The target is the BRO-N domain-containing protein of Campylobacter helveticus.

Target sequence: MNKELIFQREGQEIRIIKDESGEPLFCLRDICDSLKMENPANIKNAILKEFELPILNICSFDTGYGIKEFTMITEPQLYFILMRSDKPKARDFRQWVIN

Starting minibinder sequence: NEFREIFREFFRLVAEILDLGNYGTSSEEEITKAVKKLLRPQKALEKFVKYDLKKYLDPEQVKIFIRVMRLLARSVIKMVKKSQ

Co-folded model of the target and the binder:
Amino acid sequence: MNKELIFQREGQEIRIIKDESGEPLFCLRDICDSLKMENPANIKNAILKEFELPILNICSFDTGYGIKEFTMITEPQLYFILMRSDKPKARDFRQWVIN
Amino acid sequence: NEFREIFREFFRLVAEILDLGNYGTSSEEEITKAVKKLLRPQKALEKFVKYDLKKYLDPEQVKIFIRVMRLLARSVIKMVKKSQ
């Protein structure tokens, strides 16, 4: 409970925690569900490729059916999801925001 | 750059509100003050997305961006209020 705030009554809320450095991390599944986006696995793979990472952050939450692991994304990774575009200028802009 | 500053301020305040909820000793007044501090950066962020980012993003992406930012703000506020 002290590491995170979890809603007992949920709607379209996004689970948010802080990492060890004090930066927020966001539950990828909650984001995808709230936006009715495609399979979270496809989004996760796109993030791994763009950021050249072997894995993403994982956090455990109690789901009522046991503790389950969820992929957590960082602020720059969130921007990547929200600014996805095939336009060259959009890619350059995302890179500038991240750096 | 102004974009980086607007987003950094918004997420810094999200982290601050999470801290208030996590420690459970904050007064309702302290939480309310922190939540109110989030409103200005949130509105500045939405304005930037609507008027400055739209030339790089499709209209649907602009709507999604704003929707997610609003949802994050609502989520952190609900999380901290339930922790009391």
């Amino acid at each position: 409970m002290n590491k995170e705030l979890i809603f007992q009554r949920e709607g379209q809320e996004i689970r948010i925690i802080k990492d060890e450095s004090g930066e927020p991390l966001f539950c990828l599944r909650d984001i995808c569900d709230s936006l009715k986006m495609e399979n979270p696995a496809n989004i996760k793979n796109a993030i791994l490729k763009e950021f050249e990472l072997p894995i993403l952050n994982i956090c455990s939450f109690d789901t009522g059916y046991g503790i389950k692991e969820f992929t957590m994304i960082t602020e720059p990774q969130l921007y990547f999801i929200l600014m996805r575009s095939d336009k060259p200028k959009a890619r350059d802009f995302r890179q500038w925001v991240i750096n | 750059n102004e974009f980086r500053e607007i987003f950094r301020e918004f997420f810094r305040l999200v982290a601050e509100i999470l801290d208030l909820g996590n420690y459970g000793t904050s007064s309702e007044e302290e939480i309310t003050k922190a939540v109110k501090k989030l409103l200005r950066p949130q509105k500045a962020l939405e304005k930037f997305v609507k008027y400055d980012l739209k030339k790089y993003l499709d209209p649907e992406q602009v709507k999604i961006f704003i929707r997610v930012m609003r949802l994050l703000a609502r989520s952190v506020i609900k999380m901290v209020k339930k922790s009391q």

All structures and binding effects described here are model predictions, and experiments might show something different.

The first mutant, p.Gln61Glu/p.Val68Ile/p.Met79Ala/p.Lys82Arg, has far lower predicted affinity than the starting design. Originally, binder Gln61 hydrogen-bonds to the backbone of target Arg84, Val68 rests on target Leu35 and Leu82, Met79 covers target Phe7 and Ile16, and Lys82 is peripheral. The mutant cannot be placed reliably, and none of these third-helix substitutions can be blamed individually.

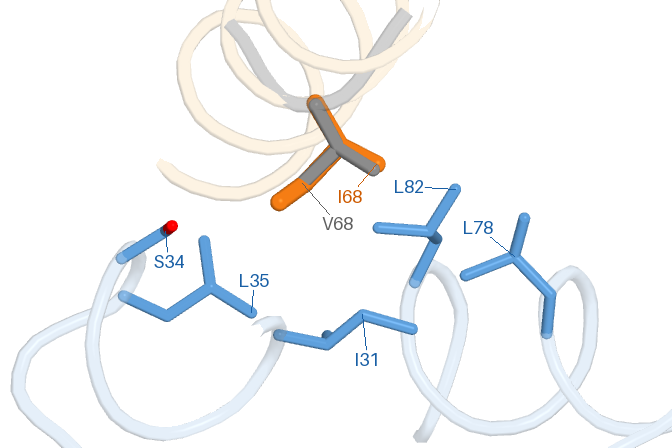
p.Val68Ile near target Leu35, Leu78 and Leu82, with the old side chain gray, the new one orange and target residues blue. Only one of the repeated predictions is pictured each time, with dashes for its possible hydrogen bonds; a bond that most other predictions lack is treated as absent in the text.

With p.Gln61Asp alone, predicted affinity falls steeply. No dependable binding geometry emerges, but the shorter, negatively charged aspartate may be unable to reproduce glutamine's hydrogen bond to the backbone of target Arg84.

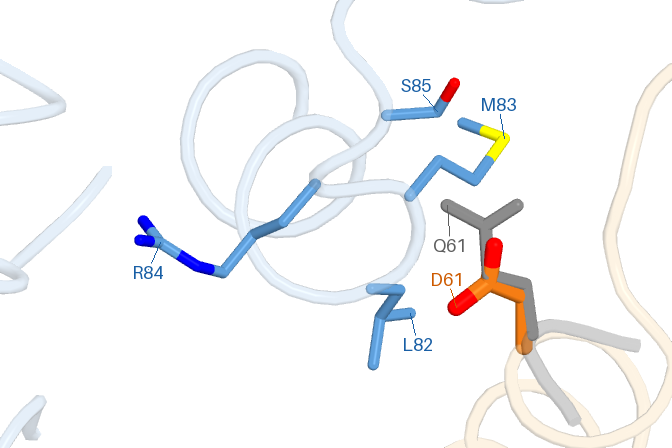
p.Gln61Asp beside target Leu82, Met83, Arg84 and Ser85.

The modelled interface deteriorates in p.Phe11Met/p.Asp58Phe/p.Arg67Glu/p.Lys78Tyr. The substitutions remove a first-helix ring seated against target Pro24, Phe26, Glu75, Leu78 and Tyr79, as well as the charge pairing binder Lys78 with target Glu13. Binder Asp58 and Arg67 have little contact to lose. The ring and the charge may both matter, although the new arrangement is uncertain.

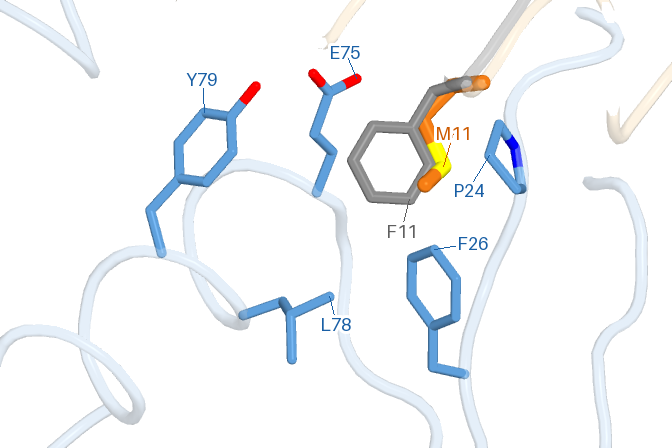
p.Phe11Met among target Pro24, Phe26, Leu78 and Tyr79.

For p.Leu72Phe, predicted affinity falls sharply. Binder Leu72 projects from the third helix onto target Ile14, Ile16 and Phe26. Phenylalanine is also hydrophobic, so the failure to find a convincing complex suggests that its larger, rigid ring fits this patch poorly.

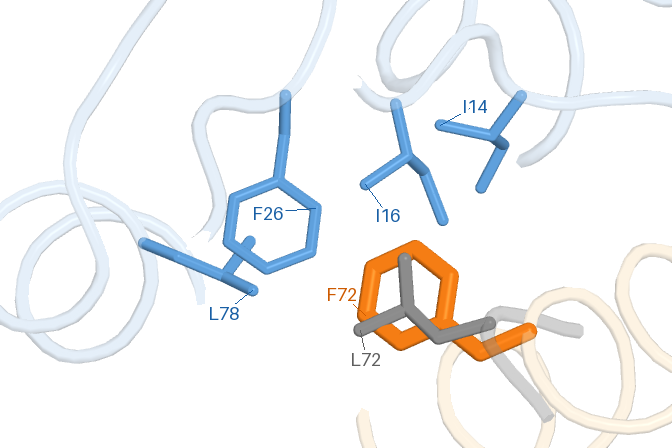
p.Leu72Phe against target Ile14, Ile16 and Phe26.

In p.Phe3Ser/p.Tyr56Phe/p.Phe65Tyr/p.Leu71Ile, the modelled interface deteriorates severely. All the original residues touch the target: binder Phe3 at Met83, Trp96 and Val97, Tyr56 at Lys89 and Phe93, Phe65 at Leu82 and Met83, and Leu71 at Gln12 and Ile14. Serine sacrifices the most hydrophobic surface, but its effect is not isolated and the new contacts are unresolved.

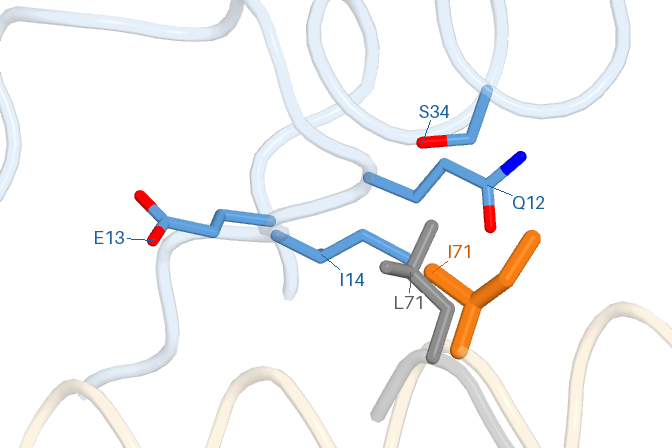
p.Leu71Ile near target Gln12, Ile14 and Ser34.

The substitution p.Phe65His brings a large fall in predicted affinity. Binder Phe65 lies on the nonpolar side chains of target Leu82 and Met83. Histidine keeps a ring but adds polar nitrogens that are costly to bury, which may explain why this mutant finds no clear orientation.

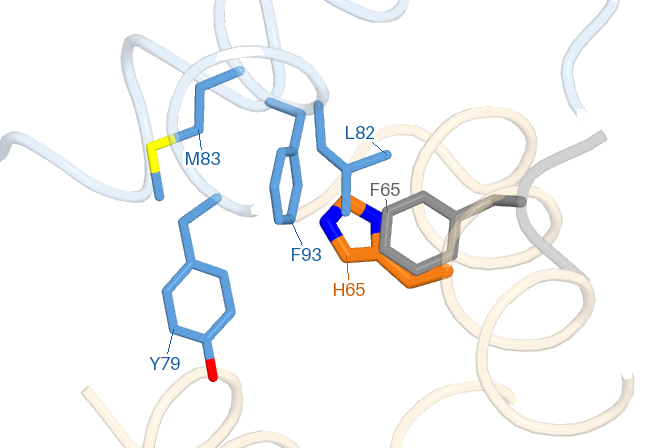
p.Phe65His beside target Tyr79, Leu82 and Met83.

With p.Ser75Pro, the modelled interface deteriorates greatly. Binder Ser75 sits against target Glu13 and Ile14 and hydrogen-bonds to the latter's backbone. Proline lacks the hydroxyl and may also kink the third helix, though no trustworthy complex is available to confirm either explanation.

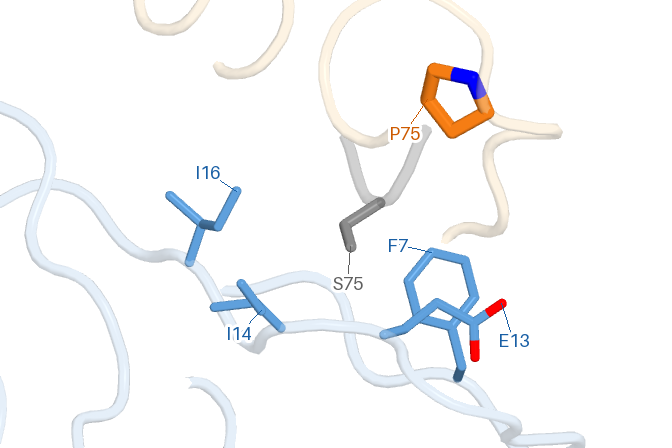
p.Ser75Pro laid onto the earlier design's pose, near target Glu13 and Ile14.

For p.Phe11Arg, predicted affinity falls far below that of the starting design. Arginine would bring a charge into the largely hydrophobic site around target Phe26, Leu78 and Tyr79. Nearby target Glu75 apparently does not compensate, and the binding mode becomes uncertain.

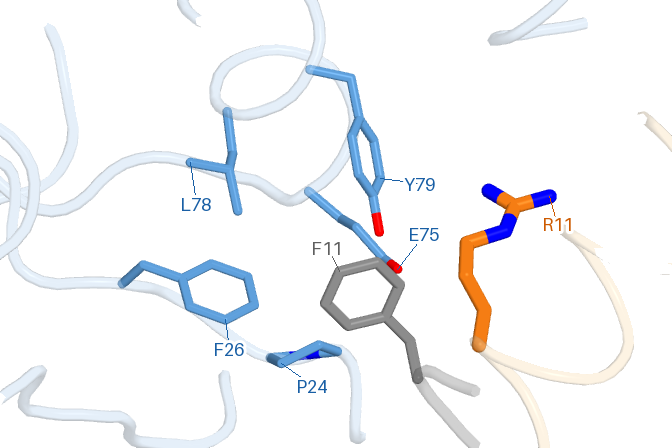
p.Phe11Arg among target Phe26, Glu75, Leu78 and Tyr79.

The mutant p.Asn22Ala leaves predicted affinity essentially unchanged. Binder Asn22 only grazes target Leu5, and alanine similarly brushes target Lys3, consistent with a position on the rim. The substitution is not kept.

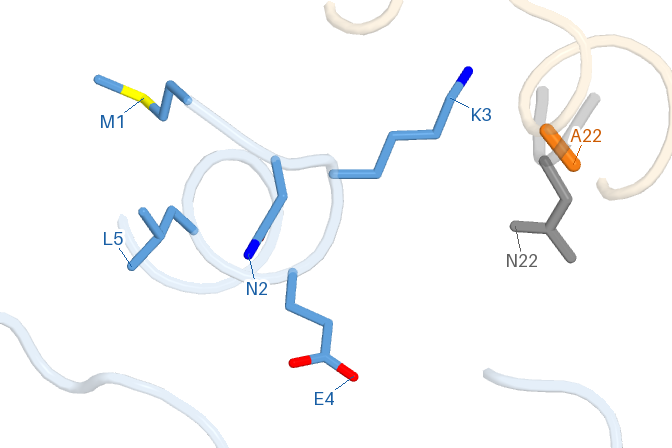
p.Asn22Ala near target Lys3 and Leu5.

Under p.Arg8Tyr/p.Phe11His, the modelled interface deteriorates sharply. Binder Arg8 scarcely reaches target Glu75, whereas Phe11 is well seated around target Phe26 and Tyr79. A smaller, more polar ring there is a plausible cause, but the substitutions are not separated and the mutant's placement is unreliable.

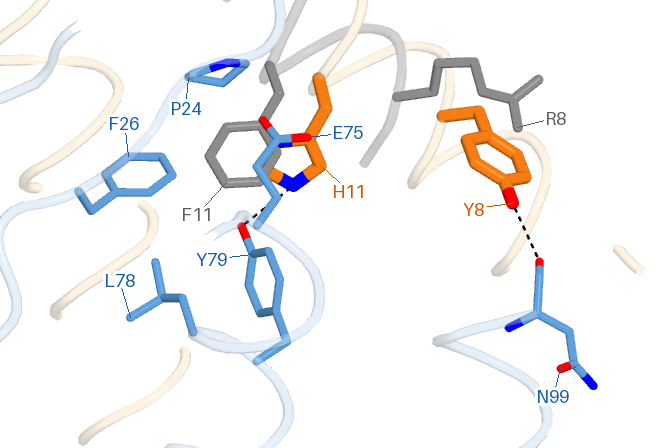
p.Arg8Tyr/p.Phe11His with target Phe26, Glu75 and Tyr79.

The pair p.Phe3Thr/p.Phe7Met makes predicted affinity fall steeply. In the first helix, binder Phe3 covers target Met83, Trp96 and Val97, while binder Phe7 meets target Tyr79. Losing both broad aromatic faces probably loosens this end of the helix; no well-defined complex results.

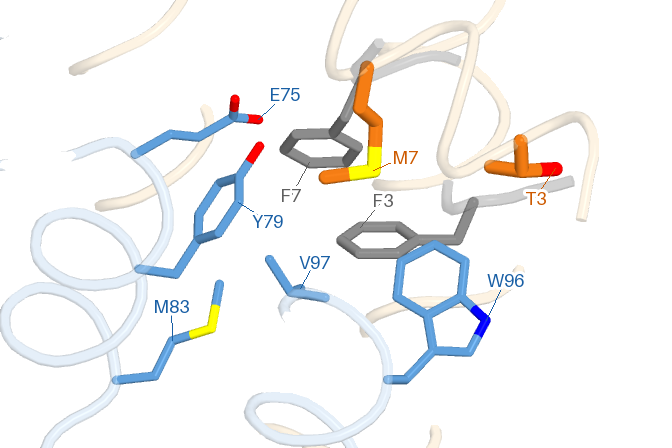
p.Phe3Thr/p.Phe7Met near target Tyr79, Met83, Trp96 and Val97.

With p.Phe7Met/p.Leu53Thr/p.Val68Ala/p.Lys82Gln, predicted affinity falls. Binder Met7 still meets target Tyr79, Thr53 target Phe93, and Ala68 target Leu35 and Leu82, while Gln82 has no lasting partner. The binder also gains backbone hydrogen bonds to target Lys87 and a contact with target Ser34. These gains may be outweighed by the smaller side chains burying less hydrophobic surface.

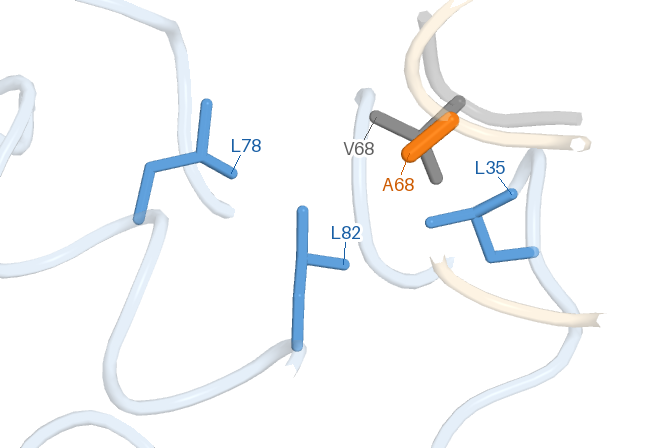
p.Val68Ala against target Leu35, Leu78 and Leu82.

In p.Leu53Val, the modelled interface deteriorates severely. Binder Leu53 reaches from the second helix to target Phe93. Valine is shorter and less favorable in a helix, so reduced reach or local distortion could explain why the mutant cannot be positioned with confidence.

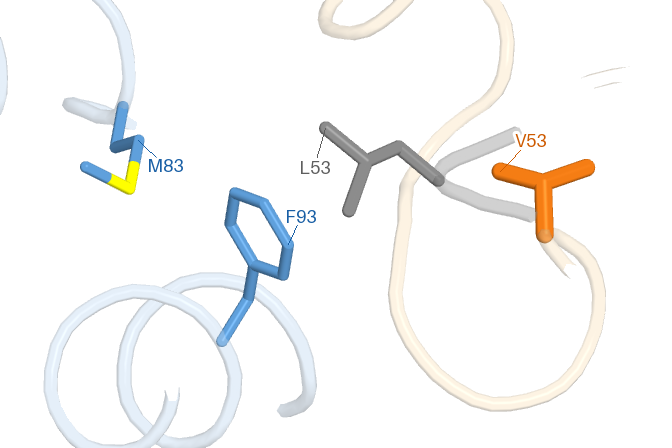
p.Leu53Val beside target Met83 and Phe93.

With p.Ala15Leu, predicted affinity rises sharply. Binder Ala15, in the first helix, touches only target Lys18; leucine keeps that contact and extends to target Pro24. Binder Leu18 and Asp19 cease packing against target Lys18, but filling the space between its aliphatic stem and the proline ring appears to be worth more. This mutant replaces the starting design as the best design so far.

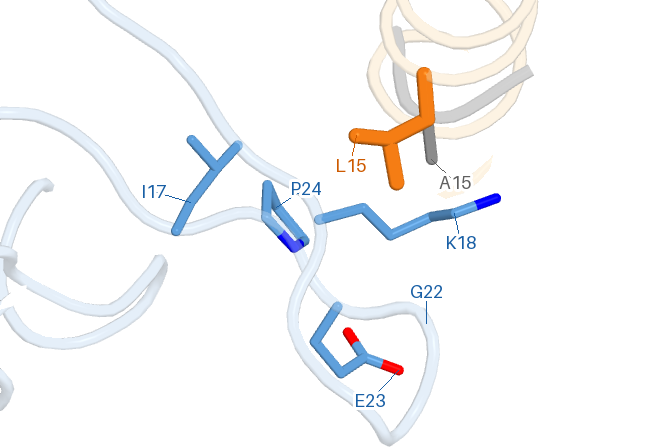
p.Ala15Leu near target Lys18 and Pro24.

Added to that design, p.Asn22Gln leaves predicted affinity about level. Binder Asn22 now rests on target Leu5, and glutamine gives up the contact, suggesting that it contributes little. Asparagine stays.

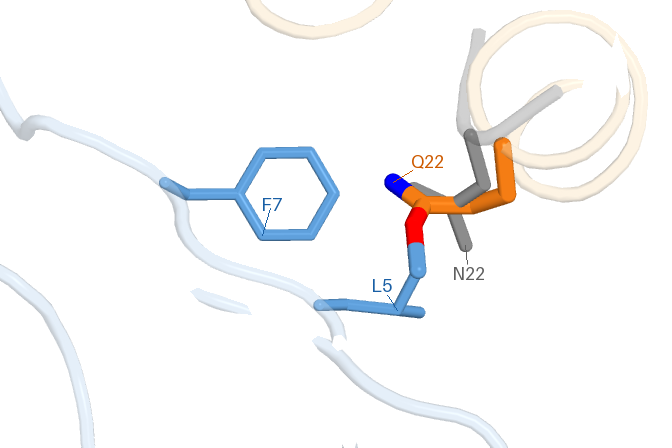
p.Asn22Gln beside target Leu5 and Phe7.

For p.Tyr56Met/p.Phe65Lys, the modelled interface deteriorates greatly. In the best design so far, binder Tyr56 lies against target Lys89 and Phe93, and Phe65 against target Tyr79, Leu82 and Met83. The new contacts cannot be assigned, but losing both rings and putting a charge on a hydrophobic patch could each be costly.

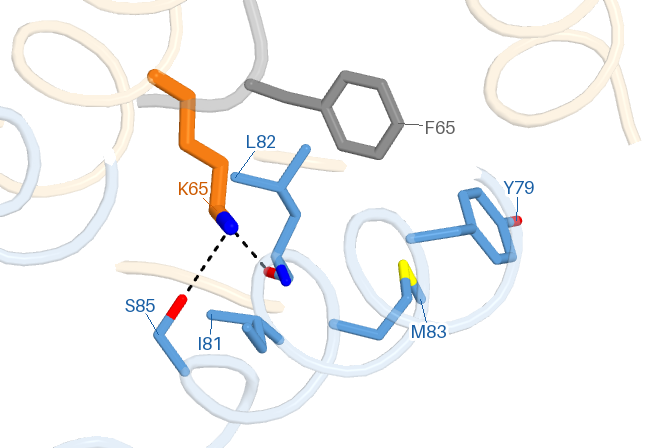
p.Phe65Lys among target Tyr79, Leu82 and Met83.

The substitution p.Phe7Tyr causes predicted affinity to fall. Tyrosine keeps the contact with target Tyr79 and adds a hydrogen bond to target Glu75. Among other shifts, binder Leu53 gains target Met83, but Phe3 loses target Trp96 and Leu15 loses target Lys18. The new bond may not repay this rearrangement and the cost of stripping water from the hydroxyl. Phenylalanine is retained.

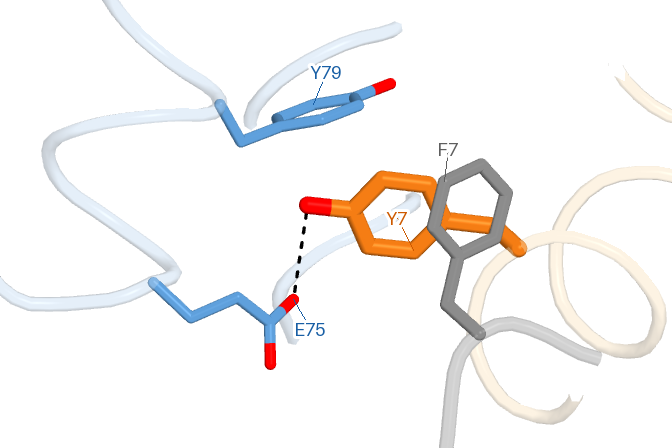
p.Phe7Tyr beside target Glu75 and Tyr79.

In p.Tyr51Asn/p.Ile64Asp/p.Ser75Thr/p.Lys82Arg, the modelled interface improves. Binder Asn51 has no steady partner, Asp64 still touches target Leu35, and Thr75 preserves the hydrogen bond to the backbone of target Ile14 while adding a methyl group. Binder Arg82 keeps the salt bridge that Lys82 makes with target Glu13 in this background, but not its bond to the backbone of target Gln8. Elsewhere, binder Asp19 and Val68 gain packing against target Lys18 and Ile14, respectively, while Leu72 loses target Ile16. These contacts offer no clear single cause, and all four substitutions are carried forward.

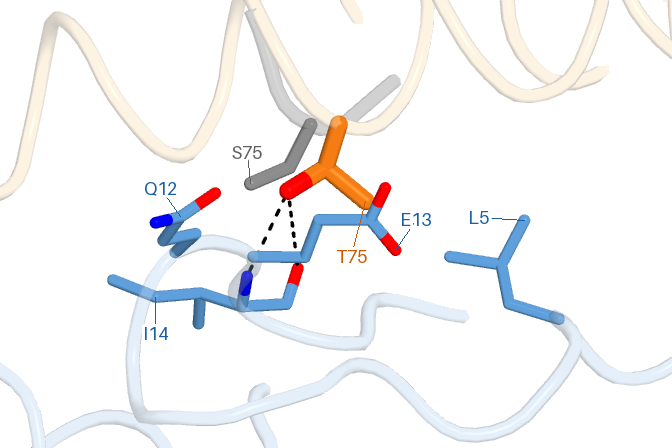
p.Ser75Thr near target Gln12, Glu13 and Ile14.

With p.Gln61Ser/p.Phe65Ile, predicted affinity rises over that of the best design so far. Binder Ser61 hydrogen-bonds to the target backbone at Leu82 instead of Arg84, and Ile65 keeps target Leu82 and Met83 while releasing Tyr79. Binder Phe11 picks up target Tyr79, Leu72 regains target Ile16, and Arg67 bonds to the backbone of target Gly11. The smaller side chains may together let the helices settle more closely, and both are kept.

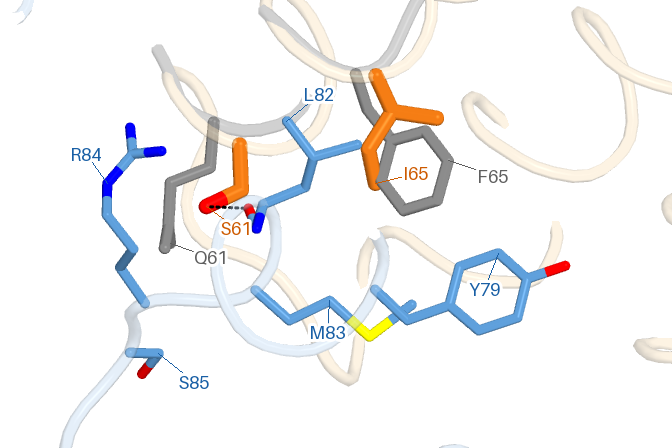
p.Gln61Ser/p.Phe65Ile with target Tyr79, Leu82, Met83 and Arg84.

The best design overall is p.Ala15Leu/p.Tyr51Asn/p.Gln61Ser/p.Ile64Asp/p.Phe65Ile/p.Ser75Thr/p.Lys82Arg, with a confidently modelled interface and far higher predicted affinity than the starting design.

Final sequence: NEFREIFREFFRLVLEILDLGNYGTSSEEEITKAVKKLLRPQKALEKFVKNDLKKYLDPESVKDIIRVMRLLARTVIKMVKRSQ

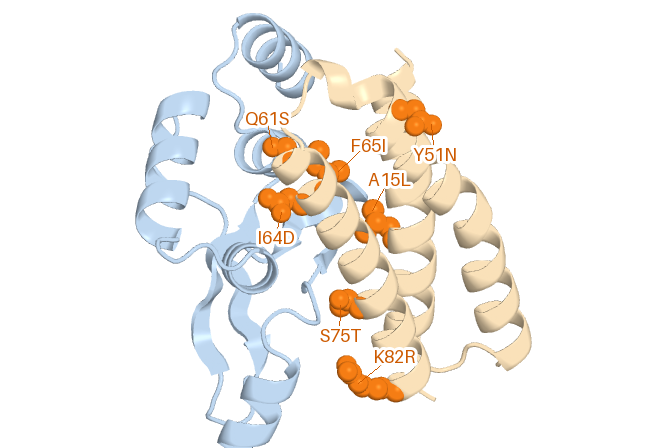
The final complex, with the target pale blue, the binder pale orange and side chains that differ from the start shown as orange spheres.

Against this target, the predictions favor a closely fitted hydrophobic face. On the binder's first helix, that means phenylalanines at 3, 7 and 11, around target Tyr79, and leucine at 15, reaching target Pro24. Binder Leu53 and Tyr56 cover target Phe93, while nonpolar residues at 65, 68, 71 and 72 span target Met83, Leu82, Leu35, Ile14 and Ile16. Single substitutions support the choices at 7, 11, 15, 53, 65 and 72; the rest are inferred from contacts and combined mutants.

Around this face, the predictions favor neutral side chains at binder positions 61 and 75 that can hydrogen-bond to the target backbone. The final model also pairs binder Asp19 with target Lys18, Asp64 with target Arg84, and Lys78 and Arg82 with target Glu13, whereas position 22 tolerates change. The predictions disfavor polar or charged residues at 11 and 65, acids at 61, proline at 75, and even seemingly conservative changes to tyrosine at 7, valine at 53 or phenylalanine at 72.